# An antibody Fv against DNA-damage-inducible protein I

The starting design is an antibody Fv that sits across DNA-damage-inducible protein I from Enterobacterales. Its VH loops cover a hydrophobic patch and an acidic rim, while VL meets a neighboring loop and short helix.

Target: MRVEILFSKQSKVSDSLFPILEHELRKKIIPDYPDMQFRIGFSSMNSIQVTGVKDETKHDHIMELIQNVWEDDAWLQTDEEGS

Starting design: VH: EVQLVESGGGLVQPGGSLRLSCAASGFAVRLFYMNWVRQAPGKGLEWVGEILSRMAGGTTHYAESVKGRFTISRDDSKNSLYLQMNSLKTEDTAVYYCARLGVGIRDLLNPEYNSGPWGQGTTVTVSS VL: DIVMTQTPLSLSVTPGQPASISCKSSQSLENEDVIGNLNWVLQKPGQSPQRLIYEDSKRASGVPDRFSGSGSGTDFTLKISRVEAEDVGVYYCMQNFDDYTFGQGTKLEIK

Structure prediction before any mutation:
Amino acid sequence: MRVEILFSKQSKVSDSLFPILEHELRKKIIPDYPDMQFRIGFSSMNSIQVTGVKDETKHDHIMELIQNVWEDDAWLQTDEEGS
Amino acid sequence: EVQLVESGGGLVQPGGSLRLSCAASGFAVRLFYMNWVRQAPGKGLEWVGEILSRMAGGTTHYAESVKGRFTISRDDSKNSLYLQMNSLKTEDTAVYYCARLGVGIRDLLNPEYNSGPWGQGTTVTVSS
Amino acid sequence: DIVMTQTPLSLSVTPGQPASISCKSSQSLENEDVIGNLNWVLQKPGQSPQRLIYEDSKRASGVPDRFSGSGSGTDFTLKISRVEAEDVGVYYCMQNFDDYTFGQGTKLEIK
Repeated sequence: MRVEILFSKQSKVSDSLFPILEHELRKKIIPDYPDMQFRIGFSSMNSIQVTGVKDETKHDHIMELIQNVWEDDAWLQTDEEGS
Repeated sequence: EVQLVESGGGLVQPGGSLRLSCAASGFAVRLFYMNWVRQAPGKGLEWVGEILSRMAGGTTHYAESVKGRFTISRDDSKNSLYLQMNSLKTEDTAVYYCARLGVGIRDLLNPEYNSGPWGQGTTVTVSS
Repeated sequence: DIVMTQTPLSLSVTPGQPASISCKSSQSLENEDVIGNLNWVLQKPGQSPQRLIYEDSKRASGVPDRFSGSGSGTDFTLKISRVEAEDVGVYYCMQNFDDYTFGQGTKLEIK
């Protein structure tokens, strides 16, 4: 099972967010899907894929968990906290 | 259902100011790149400016023709986008639309988000 | 600014016939790092604009498969395989490689 989120290289999203985003995704997904692999990076176009999941109900649940990470965006605090 | 509704248009004299609003429903504006686009009477579409999603830093970018005079802002608690227009000129006369023009990761997460919605527009007339 | 040039500016088509609209940019809309920076927008009579095509060739939600976008670099094309009465309006290409720039529009009418 793999979650892949690739931002366009023209995106204004900083790569410093990628470890933080992966951490938040792991918090939401690993409890139910402990074998999930993650790839977050840049590409020539925006892309999101959930692969290695044939069960449509599980696929939809993983997509919902990813959406919740974006919508509950308190983890996007400005400035480094505790740095 | 995803919807954008512009308001605040009207008649204003050259040199005046006006503030446009765009109320969104069915999605949170802070999660998307949001844009203002205008259309002068009988003319084509002209991009005015953009505010980036919170994840992308929430910065603003403007067309050269409005830079320094127009300011885009966002109020997350009201789920609304604003265009503050100062030092208005007759060439600013247009219908003003808010729209999701860009496609980011959030747009791809839900099939309804790739519709790229536009509002109905609000009319600004700058005349003596 | 990147200038977007559309041809033709006006197009009259018999229902059921194909239509094709060209869009050319003053510079490449792609490089080694990024692609997919050409979009198509339709403004039907008396209506607000609506997304038609994004990322060069991807159809927006609800757009029929008779619409297709193609091209790369500086040359892009929108095709309608069979024009229907509901397709009447003004078609704009739009680049998002460097800020946003629209073409001047192509008015499509039914003959």

All structures and binding effects here are computed, not measured. Numbering is sequential along each chain. Binder residues carry VH or VL, and bare residues belong to the target. Each variant is compared with the incumbent, the best design so far.

## The hydrophobic patch and its acidic rim

Compared with the starting design, does VH L109->F / VL N96->H improve binding?

No, predicted binding is on a par, so the start remains the incumbent. In CDR-H3, VH F109 covers I48, I66, Q67 and W70 as leucine does, though a backbone hydrogen bond to Q67 disappears. The patch seems to accept either hydrophobic side chain. VL position 96 only grazes Q10 in both forms.

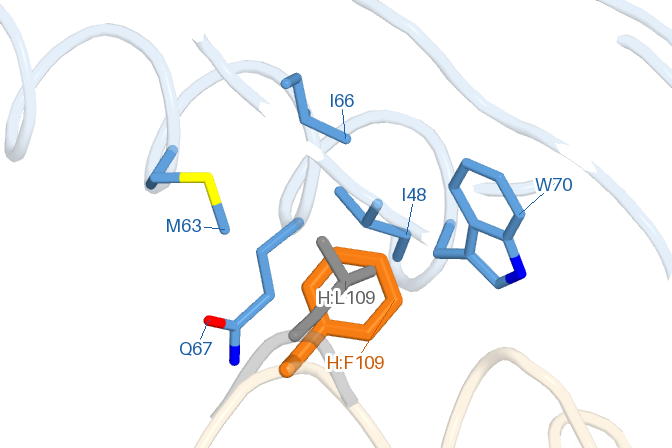
VH L109->F, with the old side chain gray, the new one orange, and target residues including I48, I66 and W70 blue. The close-ups each come from a single predicted structure, whose polar contacts are dashed; the description keeps to bonds found in a majority of the models.

Does binding survive VH R30->Y / VH G104->N / VL E55->V intact?

No, it is predicted to weaken sharply. In the incumbent, VH R30 forms a salt bridge with D73 and hydrogen-bonds to the E71 backbone, VH G104 skims N46, and VL E55 rests against M45. The variant cannot be placed reliably, so losing a positive charge beside the acidic rim is only one possible cause.

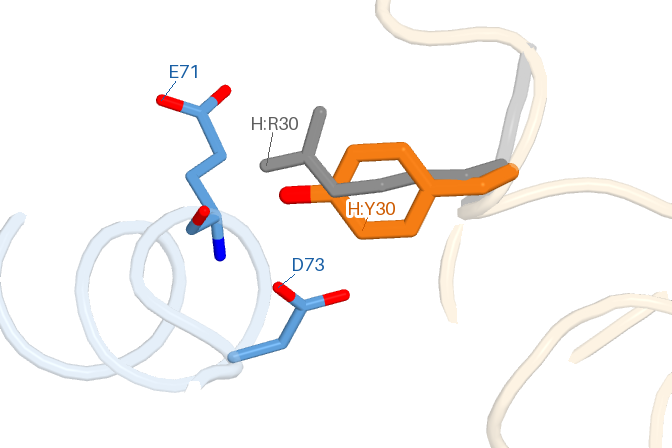
VH R30->Y near E71 and D73, with the variant laid onto the incumbent's pose.

Does VH M55->N / VH A56->T / VL I35->E weaken or strengthen the grip?

It greatly weakens the modelled grip. In CDR-H2, VH M55 nestles among F7, V13, L17, W70 and W75, whereas asparagine reaches only L76. VH T56 trades K12 for V13, and VL E35 adds a hydrogen bond to S44. A short polar side chain plausibly suits the greasy patch poorly, though no swap is tested alone.

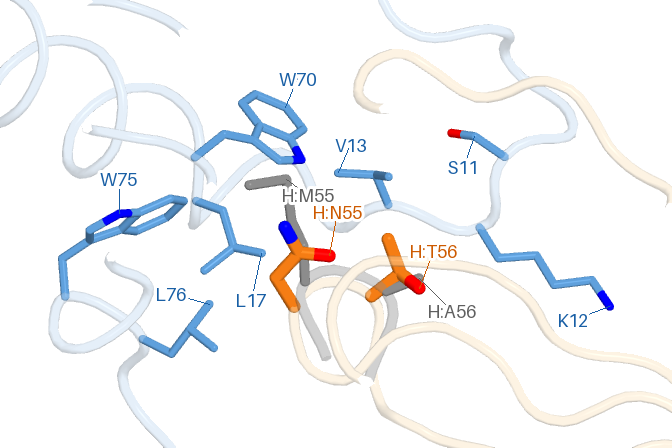
VH M55->N / VH A56->T beside K12, V13, L17, W70, W75 and L76.

Is VH R54->E / VH I105->F / VL I35->Q a gain or a loss?

Seemingly a large loss, with no dependable pose in the prediction. VH R54 pairs with D73, which glutamate would tend to repel. VH I105 fits among I5, F7, N46, S47 and W70, where a ring may be too bulky, and VL I35 lies along S44 and M45. Any of the swaps could contribute.

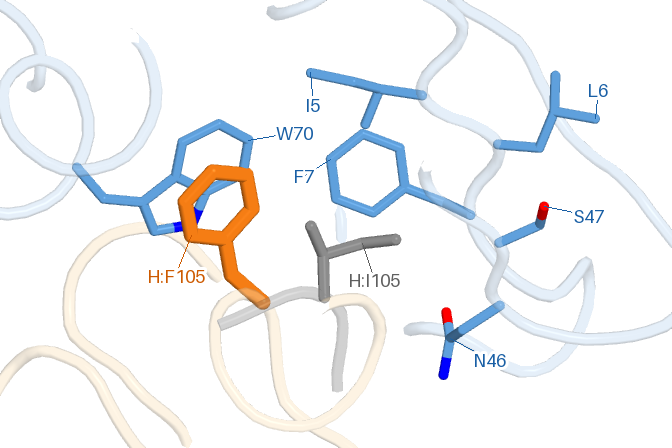
VH I105->F among I5, F7, N46 and W70, with the variant laid onto the incumbent's pose.

How does VH R106->Y / VH Y113->V / VL V34->A rate as a change to binding?

Most likely beneficial, by prediction, and it becomes the incumbent. VH Y106 stays against W70 and replaces arginine's salt bridge to E71 with packing and a hydrogen bond. A ring bearing a hydroxyl may suit this boundary between aromatic and acidic surface. VH position 113 makes no lasting contact either way, and VL A34 keeps Q10 but releases K9. Elsewhere, VH E50 pairs with K12 and VH R54 reaches Q77, so credit cannot be assigned to one swap.

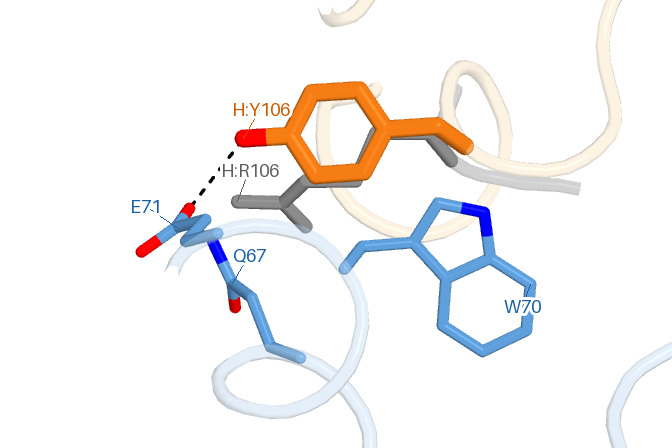
VH R106->Y beside Q67, W70 and E71.

What is the predicted binding consequence of VH M55->L / VH I105->L / VL A34->V?

None, and the incumbent stays. VH L55 holds L17, W70 and W75 while exchanging L76 for F7. VH L105 adds I5 and VL V34 recovers K9, but VH R54 loses its hydrogen bond to Q77. These sites apparently tolerate similar hydrophobic shapes.

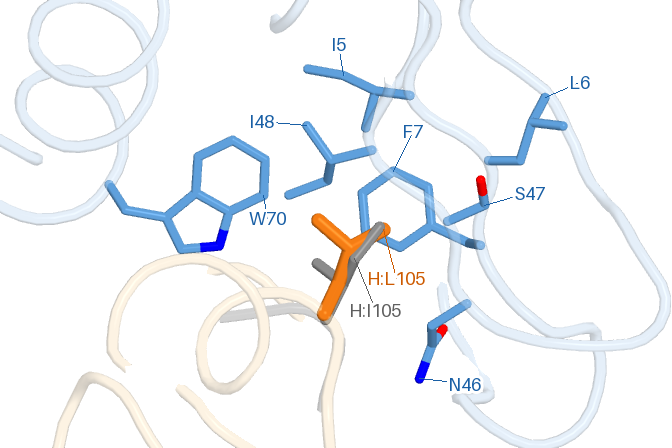
VH I105->L among I5, F7, N46, I48 and W70.

Does VH M55->N / VH Y106->L / VL I35->E improve on the incumbent?

No, computed binding declines steeply. VH N55 bonds to the W70 backbone but abandons L17 and W75, and VH L106 keeps W70 but loses E71. VL E35 again adds a bond to S44. The new hydrogen bonds seem not to repay the lost contacts, although the VH asparagine and VL glutamate have appeared only together and cannot be judged separately.

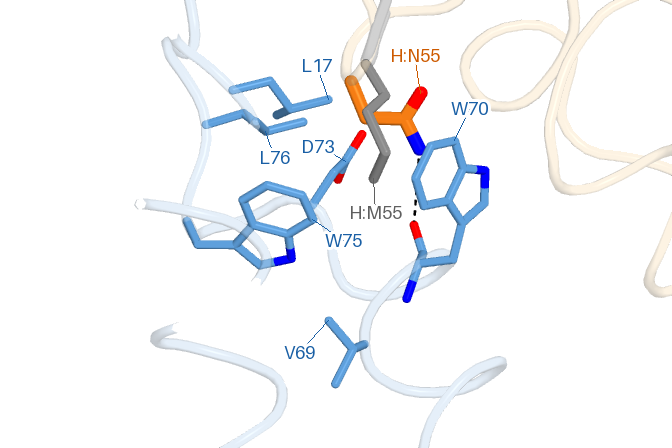
VH M55->N near L17, W70, W75 and L76.

## Around the S44 loop and the Q10 helix

Does binding come through VL I35->T / VL N37->D intact?

Yes, it is predicted to be about the same, and the incumbent stands. In CDR-L1, VL T35 preserves the backbone-to-backbone hydrogen bond with S44 and the packing against S44 and M45. VL D37 turns a glancing contact with Q10 into a hydrogen bond, without evident benefit.

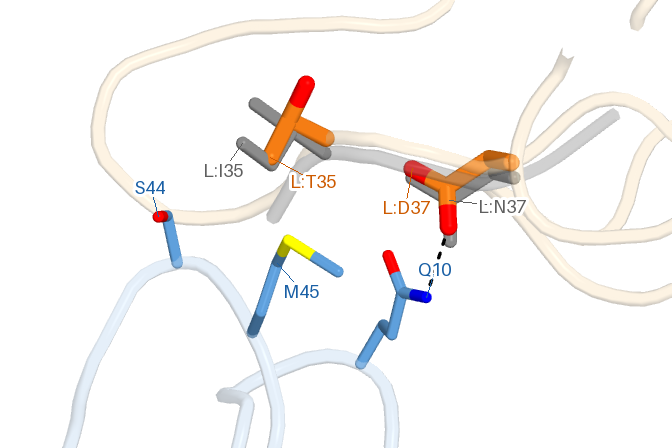
VL I35->T / VL N37->D beside Q10, S44 and M45.

Does VH Y33->L / VL I35->L loosen or tighten the grip?

It loosens the predicted grip considerably. Lacking tyrosine's ring and hydroxyl, VH L33 loses both the packing and the hydrogen bond at S11. VL L35 loses the backbone bond to S44 and lies against M45 and S47, and the whole binder shifts. Those polar contacts may help hold it in register.

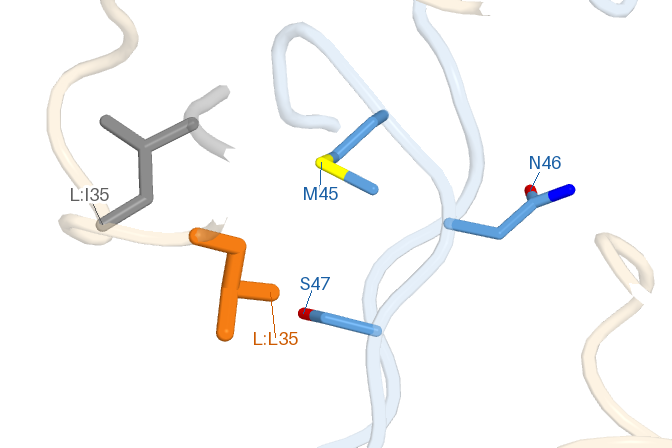
VL I35->L near M45, N46 and S47, with the old binder laid onto the new pose.

Is VH G102->F / VL I35->T a gain or a loss for binding?

Seemingly a gain in predicted binding, and both swaps enter the incumbent. Where glycine has no steady contact, VH F102 lays a ring against Q10 and S11. VL T35 retains the S44 backbone bond and M45 contact. VH I105 regains I5 and S47, while the links from VH E50 to K12 and VH R54 to Q77 lapse. Filling unused space is a plausible explanation, since the threonine earlier belonged to a neutral variant, but the phenylalanine is not tested alone.

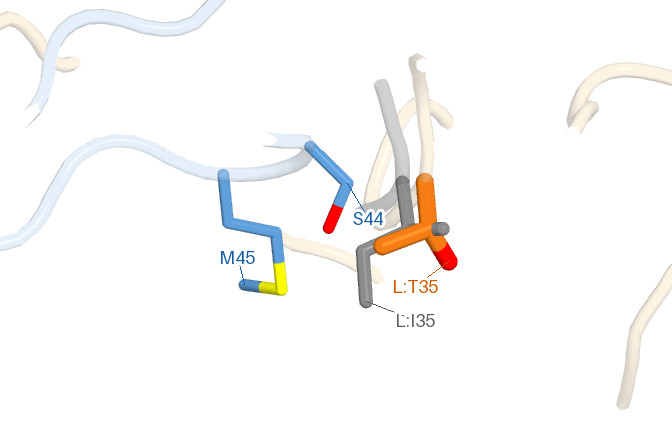
VL I35->T beside S44 and M45.

## The flanks, from K12 to D73

How does VH L52->V / VH G58->K / VH G104->E rate?

Most likely harmful to predicted binding. The shorter VH V52 nearly loses K12, while VH K58 only brushes T78 and VH E104 only brushes N46. Reduced packing, or new charges without partners, may outweigh the restored salt bridge between VH E50 and K12.

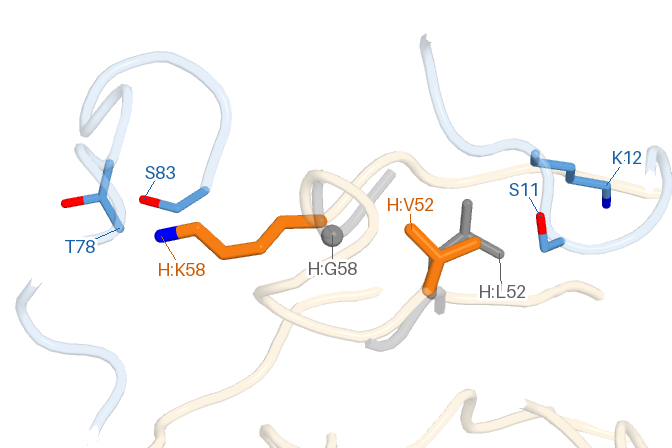
VH G58->K / VH L52->V with S11, K12 and T78.

What verdict describes the expected binding effect of VH L31->R / VL E32->T / VL T35->W?

Decline. VH R31 gains a hydrogen bond to the E71 backbone as VH R30 loses its own, suggesting competition between neighbors. VL W35 keeps the S44 backbone bond and adds packing there, and VL position 32 remains marginal. The salt bridge from VL D99 to K12 also disappears, so the cost may lie beyond the swapped residues.

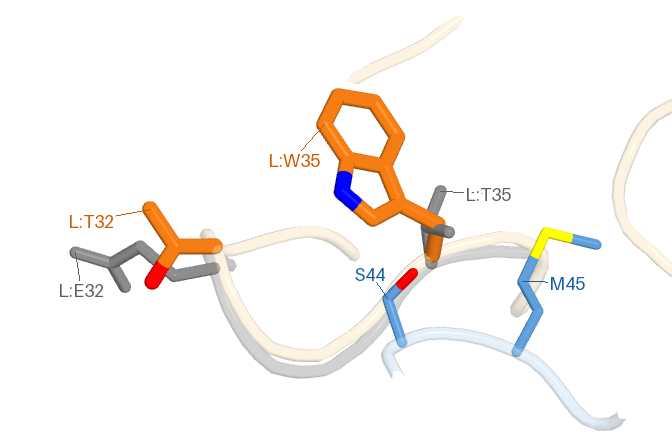
VL T35->W / VL E32->T beside S44 and M45.

Does VH L31->K / VH G57->Q / VH G104->H bind better than the incumbent?

No, predicted binding falls a long way. VH K31 bonds to the backbones of W70 and E71, and VH R30 again loses its E71 bond. VH Q57 has no steady contact. VH H104 hardly meets the target, but adjacent VH I105 trades I5 and S47 for I48. Replacing glycine may disturb the loop, though the contacts do not clearly explain so large a drop.

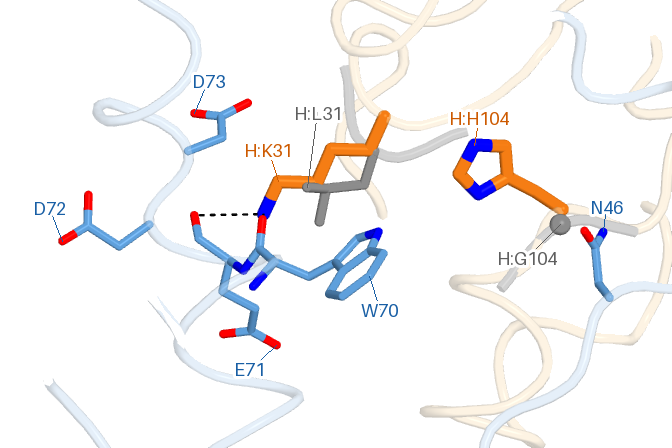
VH L31->K / VH G104->H near N46, W70 and E71.

Does binding survive VH R54->Y / VH L109->Y intact?

No, it is expected to weaken. VH Y54 still touches D73 and L76 and bonds to the W70 backbone, but cannot form the salt bridge. VH Y109 leaves I66 and W70, reaching the backbones of M63 and E64. Extra hydrogen bonds appear a poor exchange for charge pairing and hydrophobic fit.

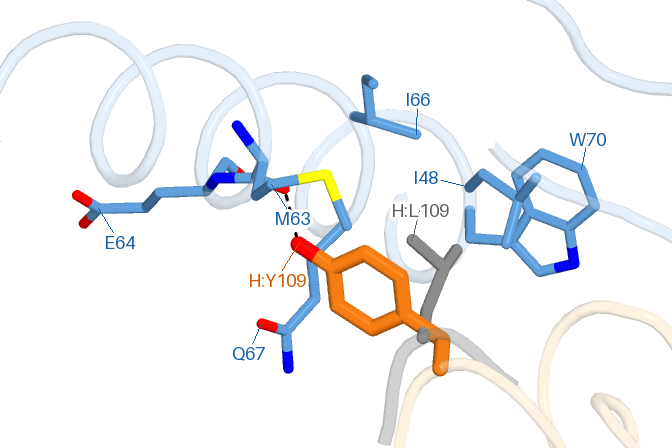
VH L109->Y among I48, M63, E64, I66 and W70.

Is VH R30->H / VH L31->D / VL F97->Y a gain or a loss?

Seemingly a loss in computed binding. VH H30 gives up the D73 salt bridge and E71 hydrogen bond, while VH D31 loses packing and brings negative charge toward the acidic rim, probably an unfavorable match. VL Y97 keeps its backbone bond to Q10, but VL D99 loses its pairing with K12.

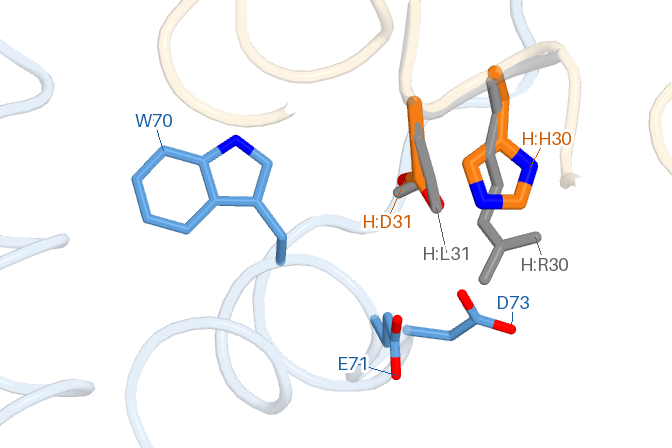
VH L31->D / VH R30->H beside W70, E71 and D73.

## The whole interface

The best design carries VH G102->F / VH R106->Y / VH Y113->V / VL V34->A / VL I35->T. It is predicted to bind far better than the start, with a confidently modelled interface.

Final design: VH: EVQLVESGGGLVQPGGSLRLSCAASGFAVRLFYMNWVRQAPGKGLEWVGEILSRMAGGTTHYAESVKGRFTISRDDSKNSLYLQMNSLKTEDTAVYYCARLFVGIYDLLNPEVNSGPWGQGTTVTVSS VL: DIVMTQTPLSLSVTPGQPASISCKSSQSLENEDATGNLNWVLQKPGQSPQRLIYEDSKRASGVPDRFSGSGSGTDFTLKISRVEAEDVGVYYCMQNFDDYTFGQGTKLEIK

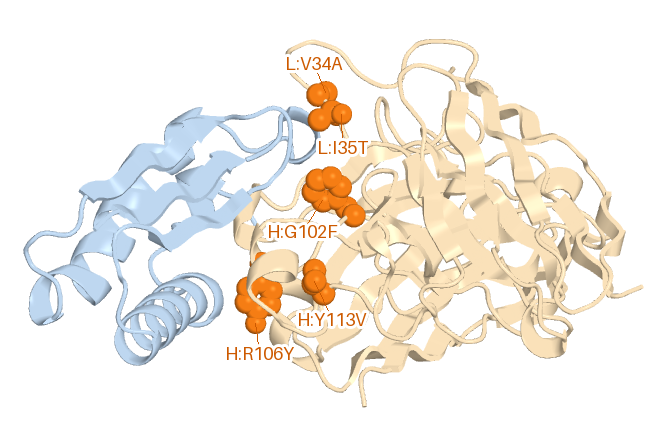
The final complex, with the target pale blue, the binder pale orange and side chains that differ from the start as orange spheres.

What does this target want from a binder?

The predictions favor hydrophobic side chains around W70: methionine or leucine at VH 55, isoleucine or leucine at VH 105, and leucine or phenylalanine at VH 109. At the acidic rim, they favor VH R30 and VH R54 paired with D73, with VH L31 and VH Y106 against E71. Across the interface, the preferred design sets aromatic VH Y33 and VH F102 against the Q10 helix, while threonine or isoleucine at VL 35 maintains the backbone bond to S44.

Because the swaps come in groups, the warnings are tentative. The predictions disfavor variants that remove the rim arginines, put a charge at VH 31, make VH 55 polar or replace VH G104. They also suggest against giving up hydrophobic packing or charge pairing at D73 merely to add a hydrogen bond.